Side-chain swaps in a minibinder against LOB domain-containing protein 5

The target was LOB domain-containing protein 5 from Arabidopsis thaliana.

Target sequence: MEPLGNRRPCSVCITKNRNCPRFCEYAEYFPYELQSQYESANELFGTPNIITMMQHAPEEKKQMLATSIIMEGNAWTEDPISGGFGMIQKLMWKIMLHKAYLRELQEKIKEEKEKKPASSLY

Starting binder: NVEEKIEEILERADALEAKVQVLIDDKNNAPPSSIKELGVKLMPDLLEFMGELEGIEEAIEEVERELAQ

Every structure and binding outcome below was computed, with no experimental measurement behind it.

The first variant changed binder Lys27 to Met, Gly39 to Leu and Leu46 to Ser. Lys27 had rested on target Phe85, which Gly39 grazed, and Leu46 on target Met87 and Ile88. Predicted binding was about unchanged, so the starting design remained the template, the best design so far. Met27 kept its contact and Leu39 reached target Phe45 and Gly84, perhaps offsetting the packing lost with the small, polar Ser46.

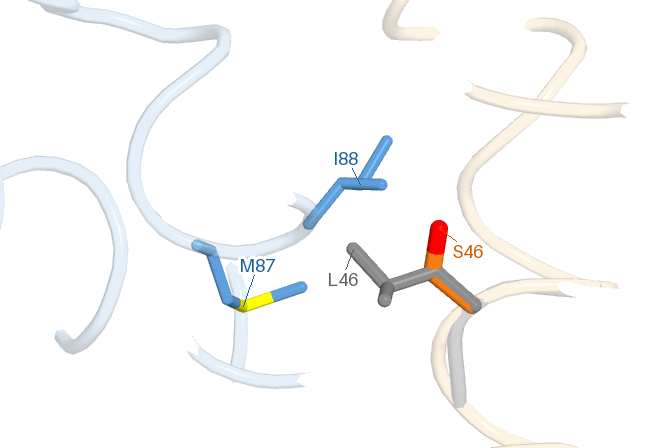
Leu46 to Ser near target Met87 and Ile88, with the old binder overlaid on the new pose (old side chain gray, new orange, target blue). The close-ups each come from a single predicted structure, whose polar contacts are dashed; some don't hold up in repeat predictions, and the text doesn't count them.

Next came Asp14 to Trp, Pro44 to His and Leu53 to Ile. Asp14 had formed a salt bridge with target Lys99, Pro44 had no stable partner, and Leu53 had met target Leu91 and Lys94. The swaps were predicted to weaken binding. His44 hydrogen-bonded to the backbone of target Leu44, and Ile53 touched target Leu91 and His98. Trp14 lay against the lysine without balancing its charge, a plausible cost.

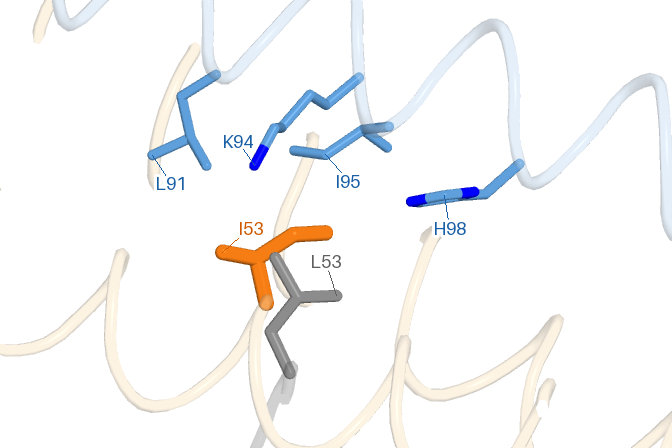
Leu53 to Ile beside target Leu91, Lys94, Ile95 and His98.

Glu7 to Gln, Lys36 to Pro and Leu47 to Met followed. Glu7 had hydrogen-bonded to target Gln106, Lys36 had leaned on target Leu44 and Phe45, and Leu47 had no lasting contact. Modelled binding held level. Gln7 kept the hydrogen bond, Pro36 added target Trp76, and Met47 reached target Met64 and Met71, so extra contact did not guarantee a gain.

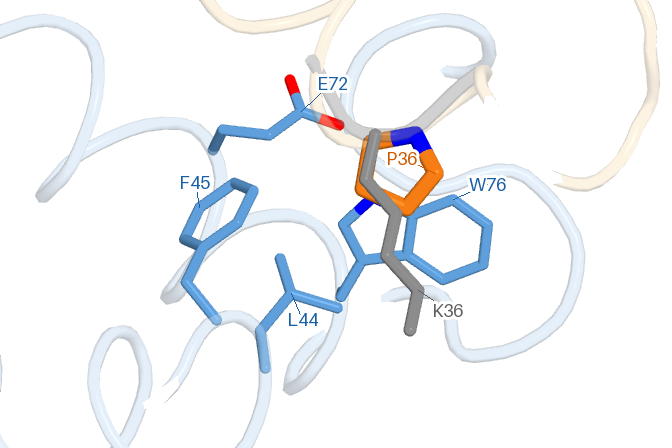
Lys36 to Pro among target Leu44, Phe45, Glu72 and Trp76.

Another variant combined Glu17 to Ala, Gln21 to Phe and Leu38 to Met. Glu17 had paired with target Lys99 and touched target Met92, which Gln21 brushed; Leu38 had no regular partner. Computed binding weakened. Ala17 and Phe21 both met the methionine, and Met38 found target Phe85, but this nonpolar contact apparently could not replace the salt bridge.

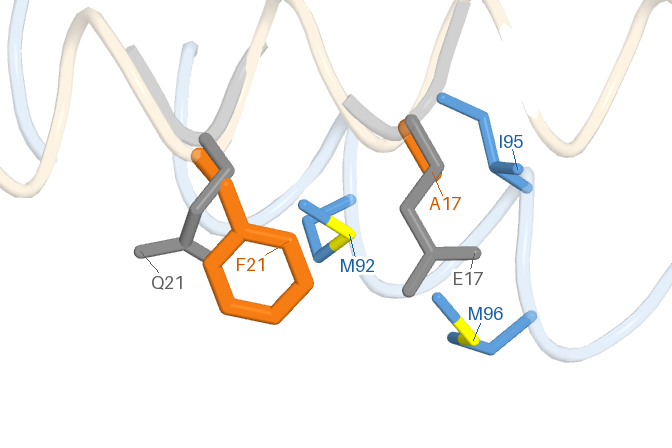
Glu17 to Ala and Gln21 to Phe near target Met92, Ile95 and Met96, with the old binder superimposed.

In the binder's first helix, Ile6 to Trp was paired with Ala13 to Leu. Ile6 had contacted target Leu102 and Gln106, and Ala13 target Lys99. The binding prediction hardly moved. Trp6 added target Leu105 and Ile109, and Leu13 target His98, but binder Glu3 lost its salt bridge and Glu7 its hydrogen bond, possibly cancelling the benefit.

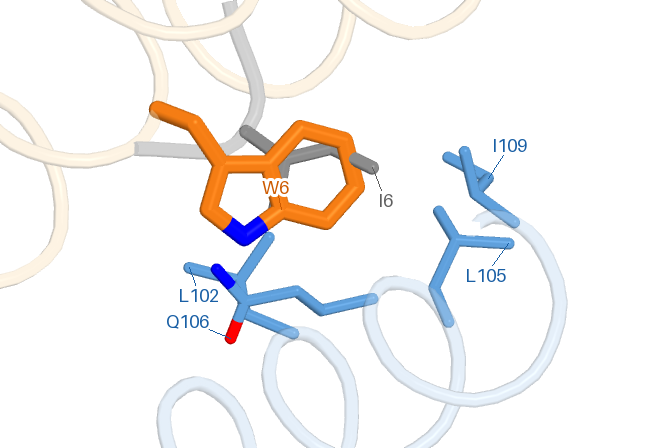
Ile6 to Trp beside target Leu102, Leu105, Gln106 and Ile109.

Glu8 to Ser and Glu52 to Gln removed two charges that had no consistent target contact. Predicted binding stayed much the same. The replacements also stayed clear of the target, which probably explained the tolerance.

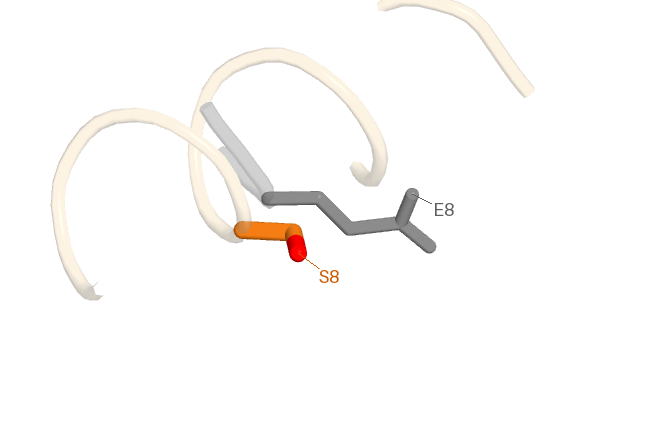
Glu8 to Ser, with no target residue close enough to draw.

Ile6 to His came with Ile35 to Phe and Val40 to Tyr. On the target, Ile6 had touched Leu102 and Gln106, Ile35 had touched Phe85, and Val40 had met Phe45. This set was predicted to weaken binding. His6 hydrogen-bonded to the backbone of target Leu102, Phe35 kept its partner, and Tyr40 reached target Thr52, Met53 and His56. Binder Leu10 lost target Lys99 and Arg103, suggesting that the larger rings had shifted the pose.

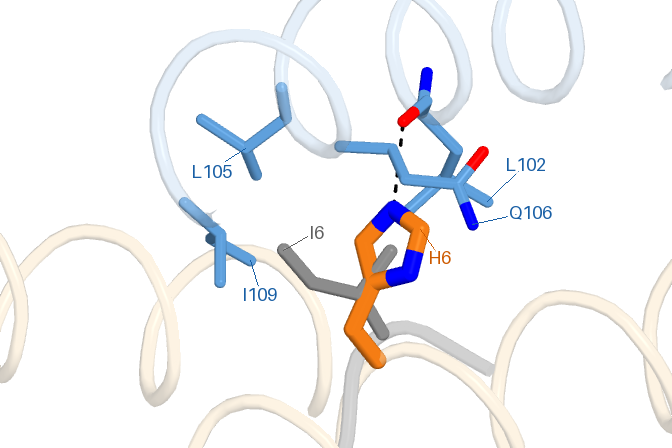
Ile6 to His near target Leu102, Leu105, Gln106 and Ile109, with the old binder overlaid.

The next swaps were Lys27 to Trp, Lys36 to Val and Val40 to Gln, at positions that together had covered target Phe85, Leu44 and Phe45. Binding was predicted to be similar. Trp27 spread across target Ile81, Gly84, Phe85 and Ile88, while Val36 and Gln40 left their old partners for the area around target Trp76. One patch seemed to have been traded for another.

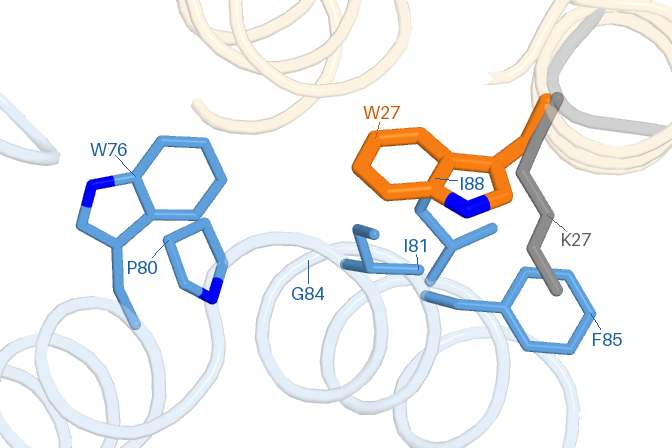
Lys27 to Trp near target Ile81, Gly84, Phe85 and Ile88, with the old binder superimposed.

Arg12 to Met was then tried with Leu53 to Phe. Arg12 had no stable partner, while Leu53 had lain against target Leu91 and Lys94. There was no clear change in computed binding. Met12 stayed off the interface. Phe53 added target Ile95 and His98, but binder Glu57 lost its hydrogen bond to that histidine, perhaps an even exchange.

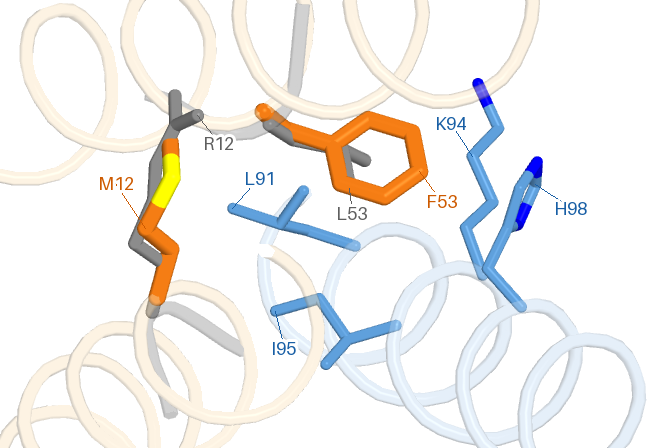
Leu53 to Phe and Arg12 to Met, shown with target Leu91, Lys94, Ile95 and His98.

Glu3 to Thr, Asp14 to Trp and Val20 to Tyr all fell in the first helix. The acids had formed salt bridges with target Lys113 and Lys99 respectively, and Val20 had sat against target Leu91 and Met92. Predicted binding weakened. Both bridges disappeared, and Tyr20 only skimmed target Ile88 and Met92, as though too large for the valine's place. Any of these losses could have mattered.

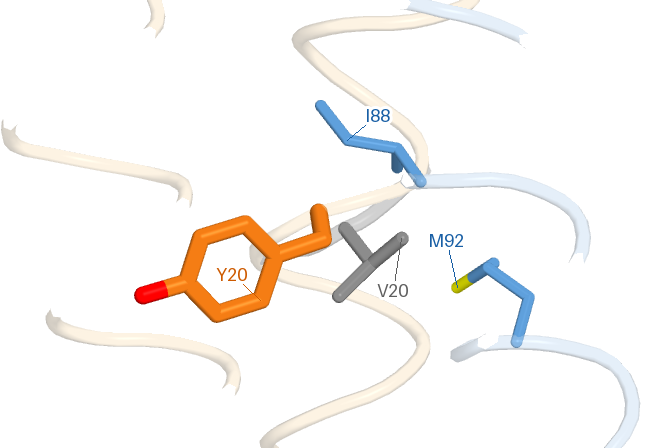
Val20 to Tyr near target Ile88 and Met92, with the old binder overlaid.

In the second helix, Ile35 to Leu, Lys36 to Pro and Phe49 to Gln were combined. Ile35 had contacted target Phe85, Lys36 target Leu44 and Phe45, and Phe49 had just grazed target Leu91. The variant was predicted to strengthen binding and became the template. Leu35 and Pro36 kept those partners and both added target Trp76, plausibly covering this nonpolar patch better, while Gln49 stayed marginal. Pro36 had appeared earlier without a gain, so it could not take sole credit.

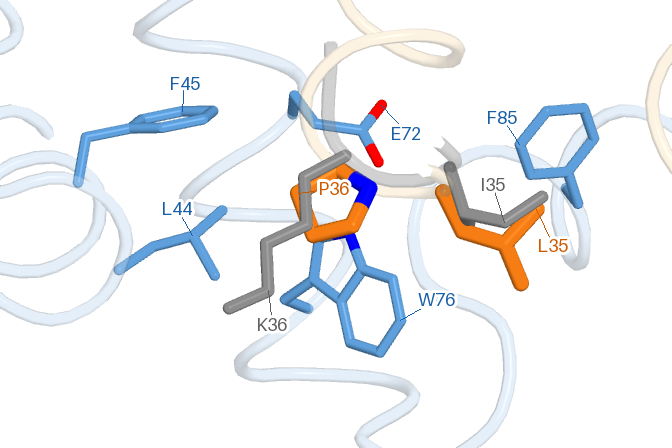
Lys36 to Pro and Ile35 to Leu among target Leu44, Phe45, Trp76 and Phe85.

On that template, Asn28 to Asp accompanied Leu53 to Phe. Asn28 had no lasting contact, and Leu53 still met target Leu91 and Lys94. Modelled binding strengthened, and both swaps were carried forward. Asp28 found no partner, while Phe53 again added target Ile95 and His98 as binder Glu57 let go. Since that exchange had brought no gain before, the difference may have come from Asp28 or the changed background.

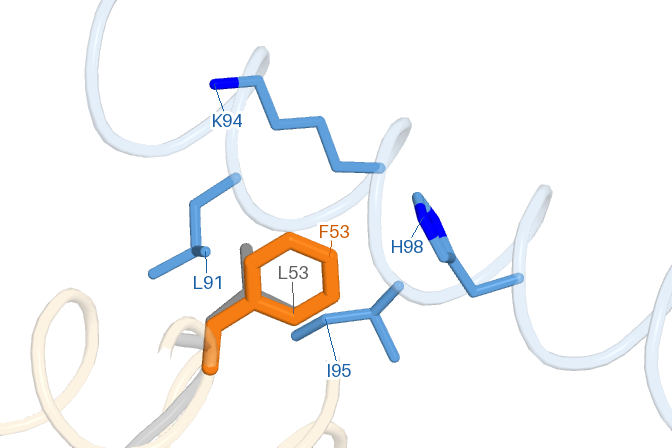
Leu53 to Phe beside target Leu91, Lys94, Ile95 and His98.

Glu3 to Val, Lys27 to Leu and Gln49 to Ile came next. Glu3 had engaged target Ile109 and Lys113, Lys27 target Phe85, and Gln49, faintly, target Leu91. Together they were predicted to weaken binding greatly. Leu27 added target Ile88 and Ile49 stayed peripheral, but Val3 could not form the salt bridge, and binder Met43 and Met50 lost target Met87. The bridge had once vanished without penalty, so several losses probably contributed.

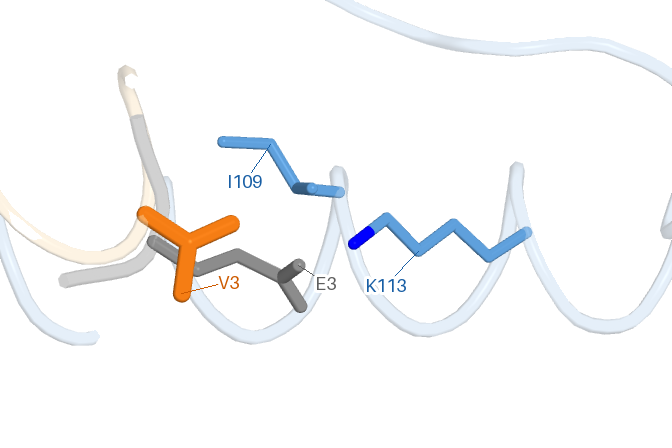
Glu3 to Val near target Ile109 and Lys113.

Another variant carried Lys27 to Pro, Met43 to Trp and Phe53 to Leu. Lys27 had touched target Phe85; Met43, target Ser68, Met71, Glu72 and Met87; and Phe53, target Leu91, Lys94, Ile95 and His98. Predicted binding was roughly unchanged. Pro27 disengaged and Leu53 gave up target Ile95 and His98. Trp43 may have compensated by adding target Ala75 and Gly84 and a hydrogen bond to target Glu72.

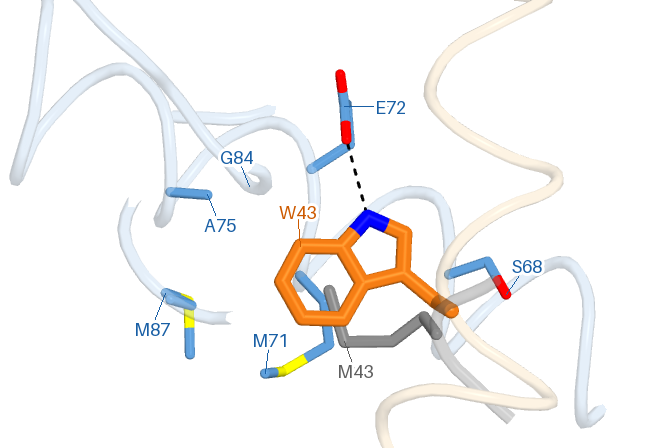
Met43 to Trp among target Ser68, Met71, Glu72, Ala75, Gly84 and Met87.

Lys19 to Gln and Lys41 to Ala replaced two lysines lacking regular target partners. Computed binding stayed level. Neither new residue engaged the target, suggesting that these charges were dispensable.

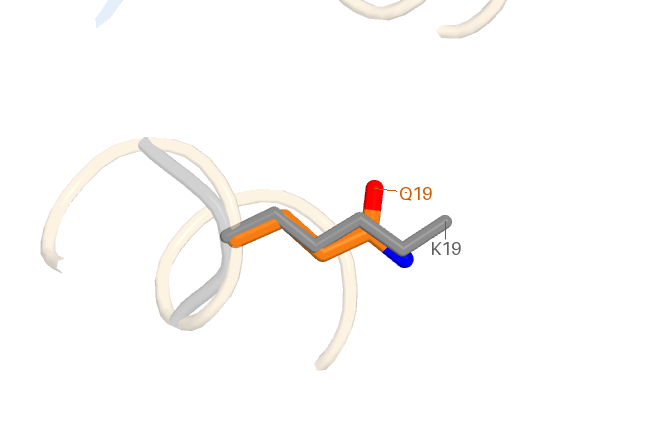
Lys19 to Gln, with no target residue within drawing range.

Pro36 to Lys, Gln49 to Asp and Phe53 to Leu were made together. Pro36 had nestled against target Leu44, Phe45 and Trp76, Gln49 had brushed target Leu91, and Phe53 had spanned target Leu91, Lys94, Ile95 and His98. Predicted binding weakened sharply. Lys36 hydrogen-bonded to the backbone of target Leu44, but both it and binder Leu35 lost target Trp76, and Leu53 covered less. Asp49 made little contact, though a charge near nonpolar surface may have added to the cost.

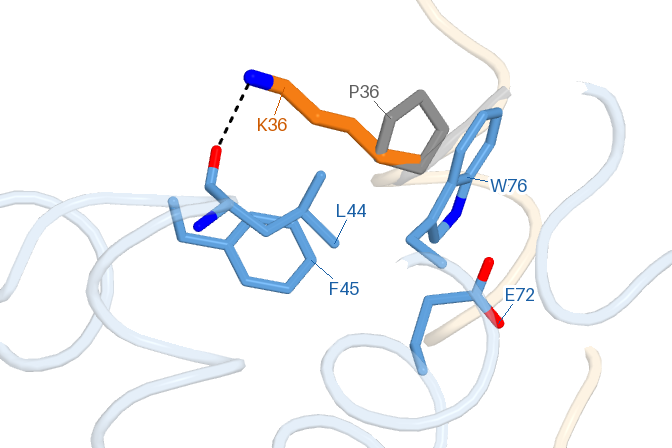
Pro36 to Lys beside target Leu44, Phe45, Glu72 and Trp76.

Val2 to Ile and Gln21 to Glu altered a glancing contact with target Ile109 and a firmer one with target Met92. The swaps had little effect on modelled binding. Both contacts persisted, likely because the side chains changed little in shape.

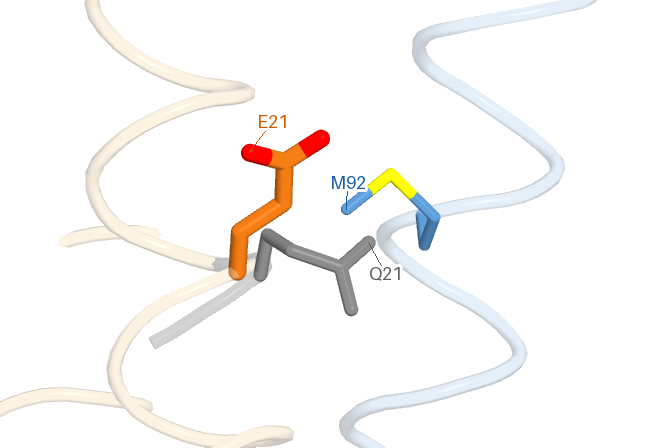
Gln21 to Glu next to target Met92.

Arg12 to Met, Asp25 to Glu and Asp26 to Ile involved first-helix residues with no consistent target contact. They were predicted to strengthen binding and entered the template. The new residues also stayed off the target, so contacts did not explain the gain. Replacing aspartate, a poor helix former, might have steadied the helix.

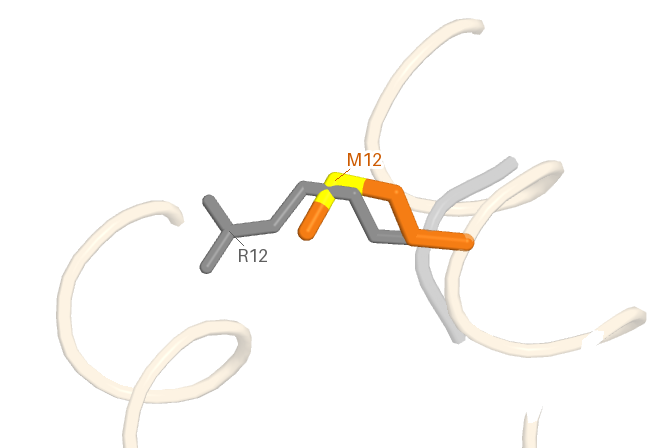
Arg12 to Met, with no target residue near enough to show.

Pro36 to Val was paired with Leu46 to Ile. Pro36 had touched target Leu44, Phe45 and Trp76, and Leu46 target Met87 and Ile88. Predicted binding was about equal, and the template was retained. Both replacements kept the same partners, suggesting that other compact nonpolar residues could serve here.

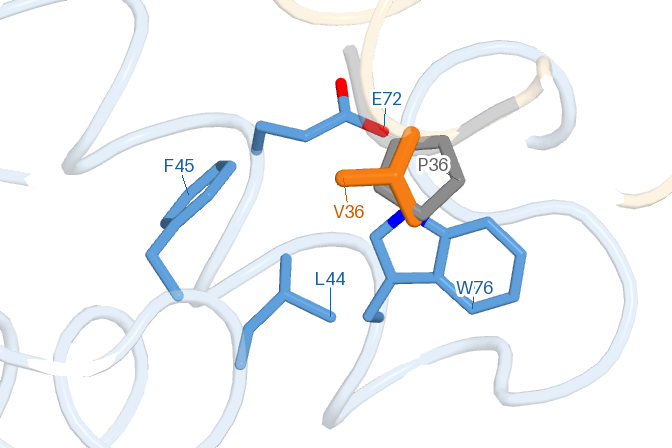
Pro36 to Val among target Leu44, Phe45, Glu72 and Trp76.

The best design overall carried Arg12 to Met, Asp25 to Glu, Asp26 to Ile, Asn28 to Asp, Ile35 to Leu, Lys36 to Pro, Phe49 to Gln and Leu53 to Phe. Its interface was confidently modelled, and the swaps together were predicted to strengthen binding greatly over the start.

Its sequence: NVEEKIEEILEMADALEAKVQVLIEIKDNAPPSSLPELGVKLMPDLLEQMGEFEGIEEAIEEVERELAQ

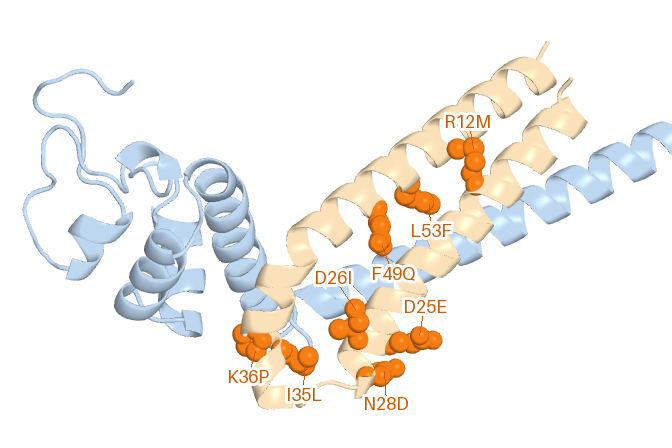
The whole final complex, with the target pale blue, the binder pale orange and side chains that differ from the start as orange spheres.

Against this target, the predictions favored a long nonpolar face supported by acidic side chains. Binder Ile6, Leu10, Leu16, Val20 and Ile24 followed the target helix from Ile88 to Gln106, while binder Asp14 and Glu17 paired with target Lys99, and binder Glu3 with target Lys113. Every variant replacing one of those acids fared worse, although always alongside other swaps.

On the second helix, the predictions favored leucine at 35 and a compact proline or valine at 36, together covering target Leu44, Phe45, Trp76 and Phe85. Leucine or isoleucine suited binder position 46, and phenylalanine at 53 reached target Ile95 and His98, with a value that seemed to depend on context. Swaps to avoid, judging only from combinations, included tyrosine at binder positions 20 or 40 and isoleucine or aspartate in place of Gln49. Added bulk often made new contacts without improving predicted binding, whereas one set of swaps entirely outside the interface did improve it.